The binder covers a largely helical, partly hydrophobic surface of an ANTAR domain-containing protein from Mycolicibacterium.

Target sequence: MSIEAGEKNLIEESMSSAYRLAVTEAVREIAEQRAVIEQAKGMLMFIYGIDADAAFDLLRWQSQQHNVKLRLIAEQITKDMAELARTTPLKSRITNDRLLLTAHQRITAVADRQRDGQSKTGT

Starting binder: SKKFFKKFAEDVAKQLNKLGLDDQEEEFLEDFNEYLNDDDDDDDDDEEEFFFDFFFDLSPEQFEKLAKALQ

In silico complex, binder last:
């Protein structure tokens, strides 16, 4: 019957729209979790002087040891380190500031372009 | 729900195939089949963790391609 077929199509379209919305939300949540985990990895890399893979292994180890989702461990580390940074005196970060402000000088391609440009104009 | 979980897994496998991510598709399908054969897998949190574990192993480029294809 045409009416019954039309109702099935409307239900299928409604469920397809709900499905696509659910996929969009799932992808957004996964992207947010990846971002938080990468932030926590970056902090651990600095704290312990380890590479990204070792930082991830440390997070995963803590997650497994305490039976806590990896995202929650990463969120807590990020929160704790941000709070610690807010209470850190300005003088204690002078070396880090110098590294940030001069990073452009250590990028070989950028340094070469700037040196070549100075040579062309400096003569 | 189990309907969402199964449909989303089928879509992930389909898009991995279309994108030519053959190694990732093979790993996904093996892990998915193992998950389905586990007789203690009735927890919605386990379903969510299955996808998160797979997606976290993707490179940023792979993740962006797959995420775009799924949406």
């Amino acid at each position: 019957m045409s009416i019954e077929a039309g109702e099935k199509n409307l239900i299928e379209e409604s469920m397809s729209s709900a499905y696509r919305l659910a996929v969009t939300e799932a992808v957004r949540e996964i992207a947010e979790q990846r971002a938080v985990i990468e932030q926590a990895k970056g902090m651990l890399m600095f704290i312990y002087g380890i590479d990204a893979d070792a930082a991830f292994d440390l997070l995963r180890w803590q997650s497994q040891q305490h039976n806590v989702k990896l995202r929650l461990i990463a969120e807590q580390i990020t929160k704790d380190m941000a709070e610690l940074a807010r209470t850190t005196p300005l003088k204690s970060r002078i070396t880090n500031d110098r590294l940030l402000l001069t990073a452009h000088q250590r990028i070989t391609a950028v340094a070469d372009r700037q040196r070549d440009g100075q040579s062309k104009t400096g003569t | 729900s189990k309907k969402f979980f199964k449909k989303f897994a089928e879509d992930v496998a389909k898009q991995l195939n279309k994108l030519g991510l053959d190694d990732q598709e093979e790993e996904f399908l093996e892990d998915f089949n193992e998950y389905l054969n586990d007789d203690d897998d009735d927890d919605d949190d386990d379903e969510e963790e299955f996808f998160f574990d797979f997606f976290f192993d993707l490179s940023p480029e792979q993740f962006e391609k797959l995420a775009k294809a799924l949406q």

Binder helix 1 lies against the target's Y19, A22 and V23, while helices 3 and 4 meet the stretch from I30 to I37. All structures and outcomes below are model predictions, untested by experiment. Each candidate is compared with its parent, the best design so far. Mutated residues belong to the binder, and their contact partners to the target.

## Candidate 1

D53F/D57G replaces two helix 3 aspartates, neither in steady contact with the target. The predicted hold is far looser, with no reliable pose. The starting contacts do not explain this.

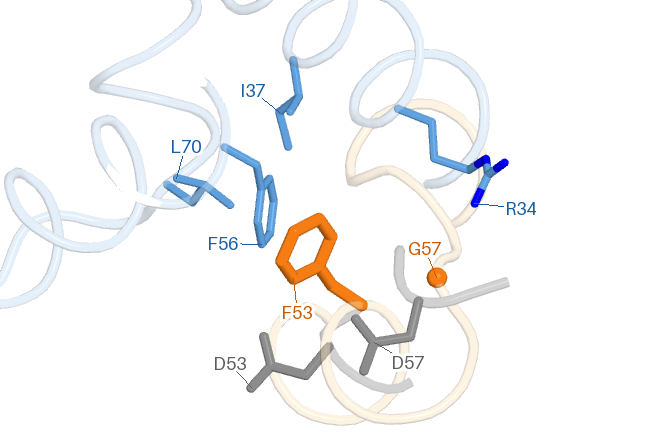
D53F/D57G on the parent's pose near target R34, I37, F56 and L70, with old side chains gray, new ones orange and target residues blue. In every panel, a dashed line is a polar contact in that particular model; the text follows the consensus of the predictions, so the two can differ.

## Candidate 2

K3E/K7R/L21Y changes K7, which lies against target Y19, and two residues without lasting contacts. Predicted affinity is neither gained nor lost, and the parent stays. R7 keeps the Y19 contact, as suits another long cationic side chain, while E3 and Y21 remain unengaged.

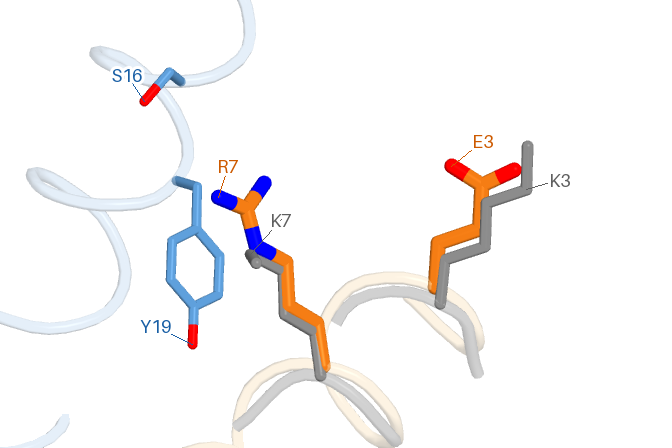
K7R and K3E with target S16 and Y19.

## Candidate 3

D45K/F63M/L70F alters the unengaged D45, the F63 ring against target I30, A31 and R34, and binder L70, which grazes V23. Modelled binding is far weaker than the parent's, and no convincing pose emerges. Losing the well-packed ring is a plausible cause, though it is not isolated.

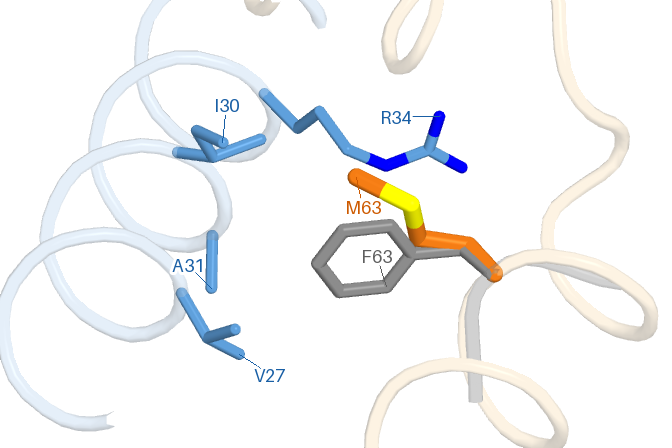
F63M on the parent's pose, with target V27, I30, A31 and R34.

## Candidate 4

F4L/F63E replaces the phenylalanines resting on target Y19, A22 and V23 and on I30, A31 and R34, respectively. The expected result is a large loss of binding, without a dependable pose. Leucine offers less surface, and glutamate brings charge to a mostly nonpolar patch; either could be responsible.

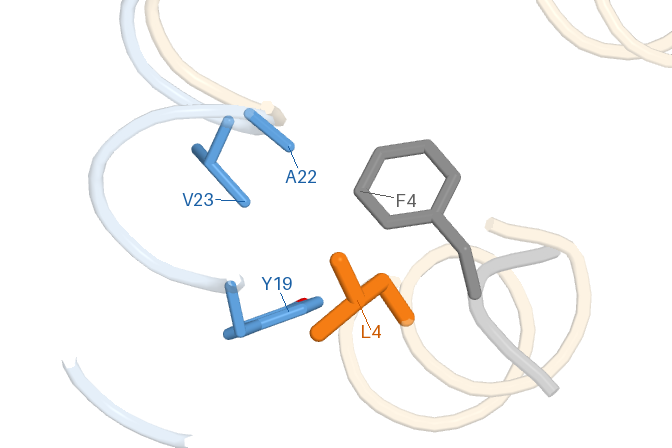
F4L on the parent's pose, with target Y19, A22 and V23.

## Candidate 5

F8A/D45Y/F55E changes F8, which contacts target V23, the unengaged D45, and F55, which lies on I30 and makes a backbone hydrogen bond with R34. The predicted interface is far worse, its placement uncertain. Removing two rings probably strips away needed hydrophobic packing.

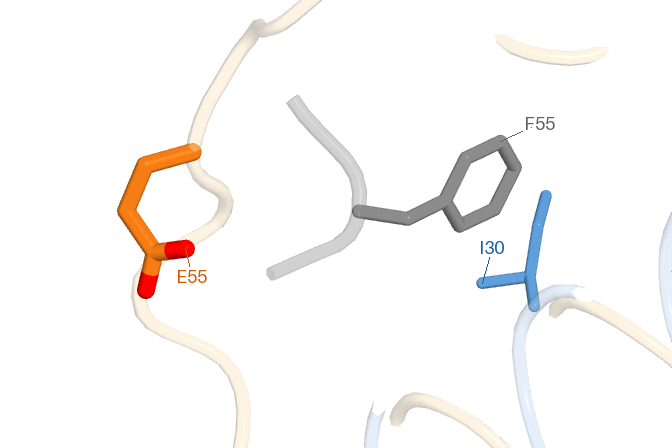
F55E on the parent's pose, beside target I30.

## Candidate 6

K7R/F52L changes the lysine on target Y19 and the phenylalanine on I30 and Q33. It is expected to strengthen the complex and becomes the parent. R7 adds a backbone hydrogen bond with Y19, and L52 keeps both contacts. Elsewhere, binder D57 reaches target F56 and binder E48 no longer sits close to the like-charged E29, although Q71 loses target T24. Since K7R brought no gain in candidate 2, leucine's fit may matter more, but neither mutation is tested alone.

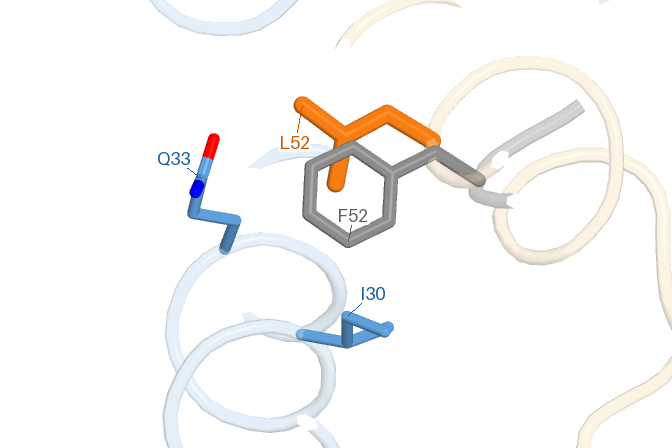
F52L with target I30 and Q33.

## Candidate 7

D53F/D57G returns on the new parent. Binder D53 now grazes target F56 and R60, while binder D57, near the target's D53, contacts F56 and forms a salt bridge with R60. The computed hold is far looser, with no reliable pose. Glycine forfeits the bridge and may destabilize the helix, but the pair also fared badly before that bridge existed.

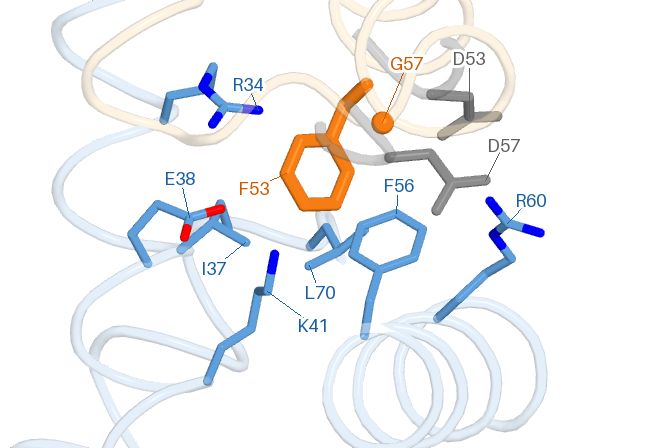
D57G/D53F on the parent's pose, with target residues including K41, F56 and R60.

## Candidate 8

E10A/D53F replaces the unengaged E10 and the aspartate grazing target F56 and R60. Much predicted affinity is lost, and the binder finds no settled position. Binder D57 is intact here, so suspicion falls on D53F, common to three heavy losses: a bulky ring may not suit this partly charged site.

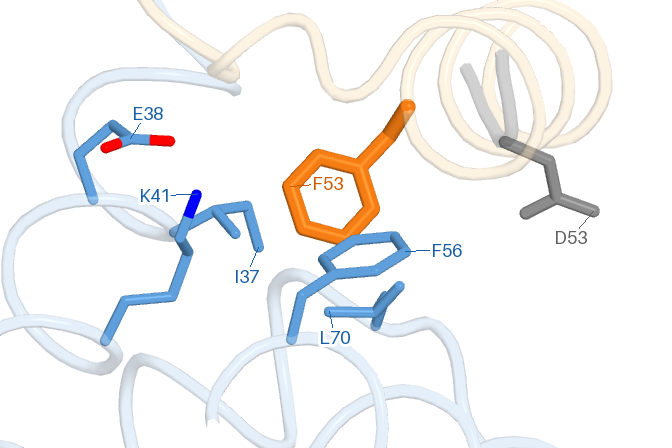
D53F on the parent's pose, with target I37, E38, K41, F56 and L70.

## Candidate 9

In K3E/F56A/P60S, K3 brushes target M15, binder F56 contacts target Q33, R34, I37, F56 and L70, and P60 brushes R34 and E38. Predicted binding is stronger than the parent's, and all three mutations carry forward. E3 has no steady partner, A56 retains target I37 and F56, and S60 hydrogen-bonds to R34. Binder F4 also gains A26, and D45 forms a salt bridge with K69. The smaller residue at 56 may let the helix seat better, though the mutations' contributions cannot be separated.

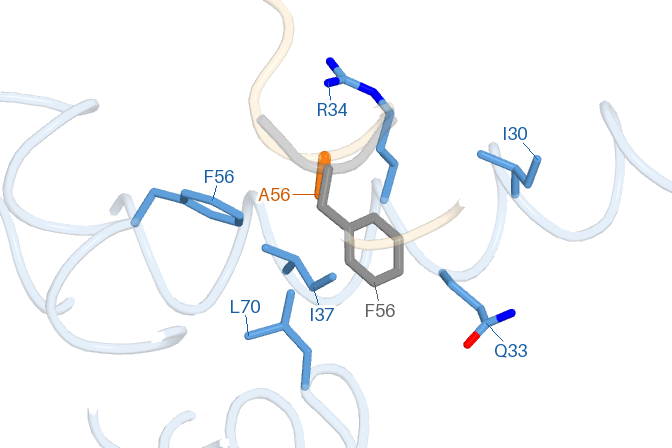
F56A with target I30, Q33, R34, I37, F56 and L70.

## Candidate 10

S60Y/F63Y changes the serine bonded to target R34 and the ring on I30, A31 and R34. The modelled result is a loss of binding. Y60 trades the hydrogen bond for contact with E38, Y63 loses A31, and binder D53 loses its salt bridge to target R60. The added bulk may disturb the fit around R34.

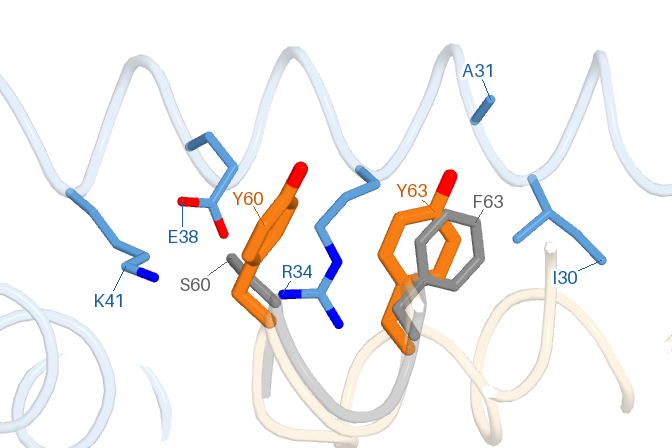
F63Y/S60Y with the parent laid onto the new pose, near target I30, A31, R34 and E38.

## Candidate 11

In F8Y/E49D/F63Y, F8 contacts target V23 and has a backbone hydrogen bond with Y19, E49 contacts K69 and bonds to target L70's backbone, and F63 covers I30, A31 and R34. The computed interface is far worse. Y8 adds A26 and D49 forms a salt bridge with K69, but the L70 bond disappears and Y63 loses I30. New hydroxyls may suit these nonpolar patches poorly, and the shorter aspartate may lack reach.

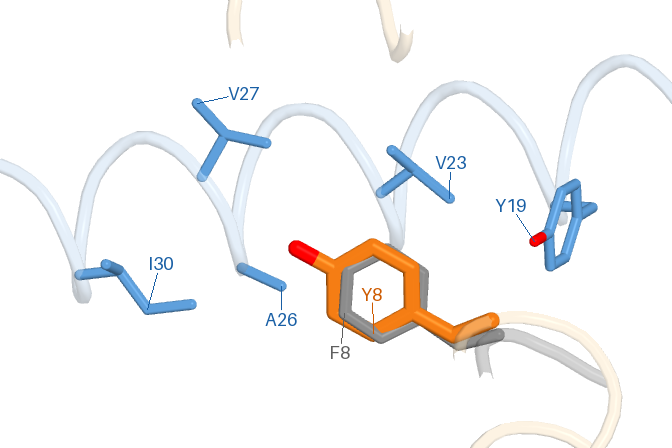
F8Y with target Y19, V23, A26, V27 and I30.

## Candidate 12

D11G/S59I replaces D11, which lies against target Y19 and hydrogen-bonds to it, and the loop residue S59, which skims R34. It is expected to weaken the complex greatly, leaving no dependable pose. Glycine may loosen helix 1, or branched isoleucine may strain the loop.

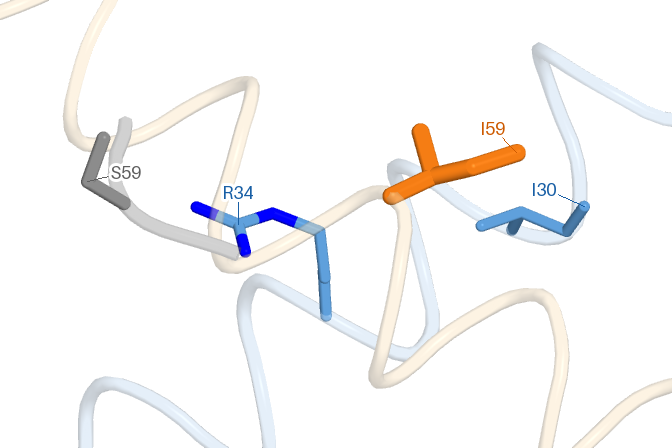
S59I on the parent's pose, with target I30 and R34.

## Candidate 13

A56D/S60L changes the alanine on target I37 and F56 and the serine bonded to R34. The predicted hold is looser. Binder D56 forms a salt bridge with K41 but sits near the target's acidic E38 and D53, and L60 only skims R34. Binder E49 also loses K69 and L70. Charge repulsion plausibly outweighs the new bridge.

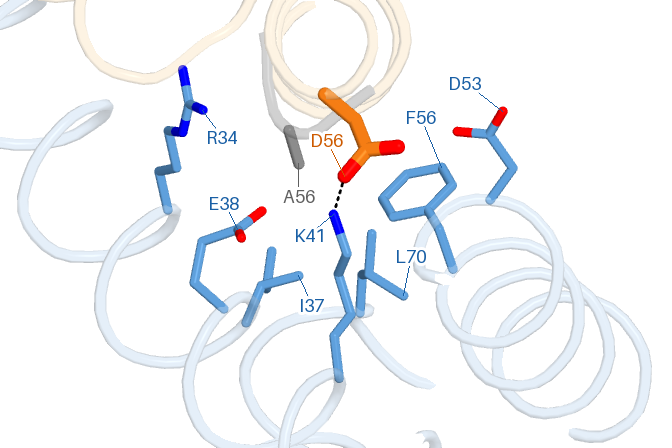
A56D with target residues including E38, K41, D53 and F56.

## Candidate 14

D45L/F55D/A56M alters D45, paired with target K69, F55, engaging I30 and R34, and A56, on target I37 and F56. Much affinity is predicted to be lost. L45 and D55 have no lasting partners, and M56 only brushes target R34 and L70. Binder F51 reaches I30, apparently too little to replace the lost packing and salt bridge.

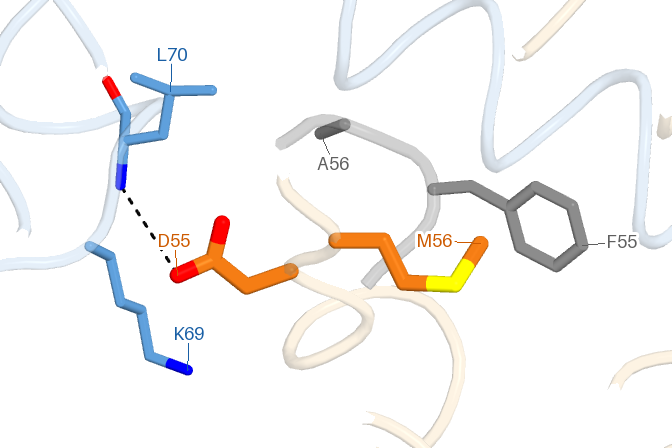
A56M/F55D with the parent laid onto the new pose, near target K69 and L70.

## Candidate 15

R7K/F55Y/A56R changes the residues on target Y19, on I30 and R34, and on I37 and F56, respectively. Modelled binding is far weaker than the parent's. K7 and Y55 preserve their contacts, but R56 loses I37 and approaches target R60, while binder E49 loses K69 and L70. A long cation beside another is the likeliest cause.

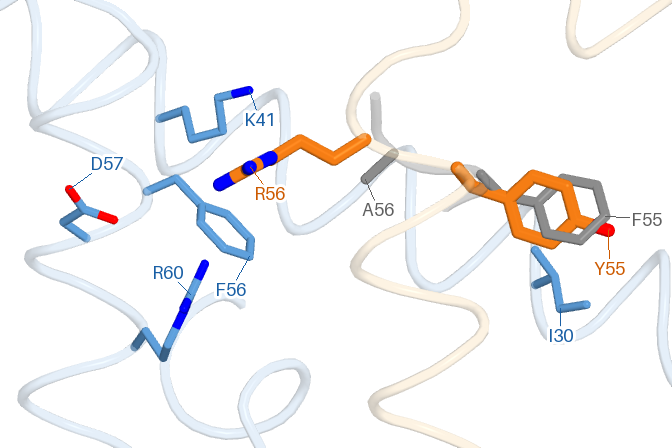
A56R/F55Y with the parent laid onto the new pose, near target I30, K41, F56 and R60.

## Candidate 16

D11L/S60A replaces the side chains hydrogen-bonded to target Y19 and R34. Essentially no change in binding is predicted, and the parent stays. L11 lies on V23, A60 skims R34, and binder F8 gains A26, V27 and I30 while losing its bond with Y19. Added hydrophobic packing may offset the lost hydrogen bonds.

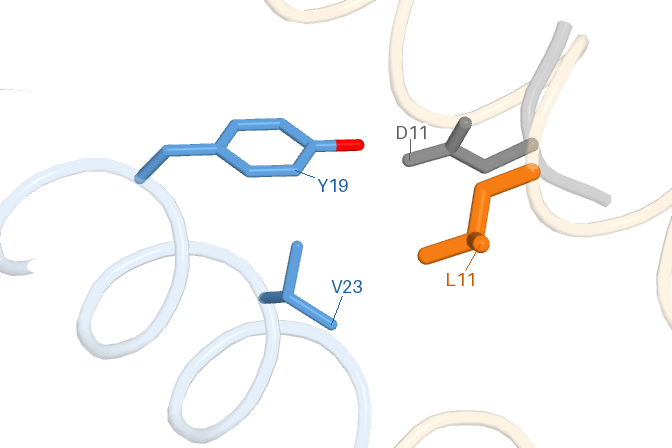
D11L with target Y19 and V23.

## Candidate 17

D11F/A56W/L58E changes D11 on target Y19, A56 on target I37 and F56, and L58, which has a backbone hydrogen bond with R34. The predicted interface is far worse, with no credible pose. Tryptophan may crowd position 56, though either other mutation could contribute.

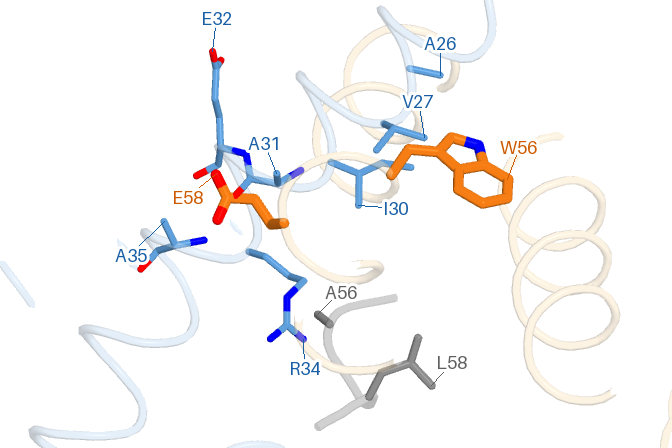
A56W/L58E on the parent's pose, with target residues including V27, I30, A31 and R34.

## What the predictions favor

The best design is candidate 9, carrying K3E/K7R/F52L/F56A/P60S. It is predicted to bind far better than the starting binder, with a confidently modelled interface.

Final binder: SKEFFKRFAEDVAKQLNKLGLDDQEEEFLEDFNEYLNDDDDDDDDDEEEFFLDFFADLSSEQFEKLAKALQ

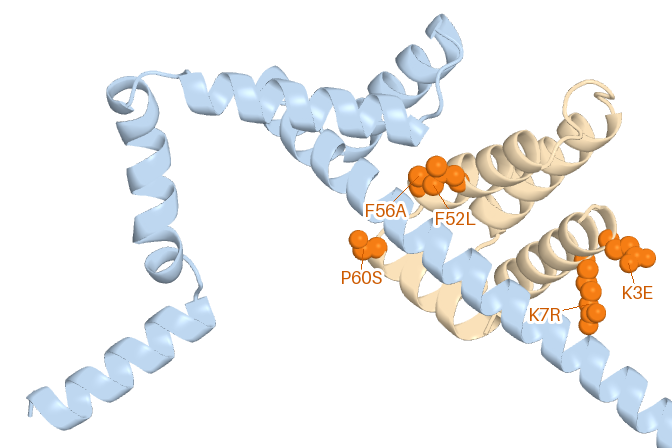
The final complex, with the target pale blue, the binder pale orange and side chains differing from the start as orange spheres.

The predictions favor phenylalanines at binder positions 4 and 8, over the target's Y19 to A26, and at 55 and 63, around I30. Position 7 suits a long cation against Y19, and 11 accepts aspartate or, with S60A, leucine. The favored design has leucine at 52, on target Q33 and I37, alanine at 56, on target I37 and F56, and a small residue at 60, beside R34. Acidic binder residues complete the interface: D45 and E49 at target K69, and D53 and D57 at target R60.

Although mutations are always tested in combination, the predictions argue against replacing the four phenylalanines, even with tyrosine, and against a ring at 53, glycine at 11 or 57, bulk at 60, and charged or large side chains at 56.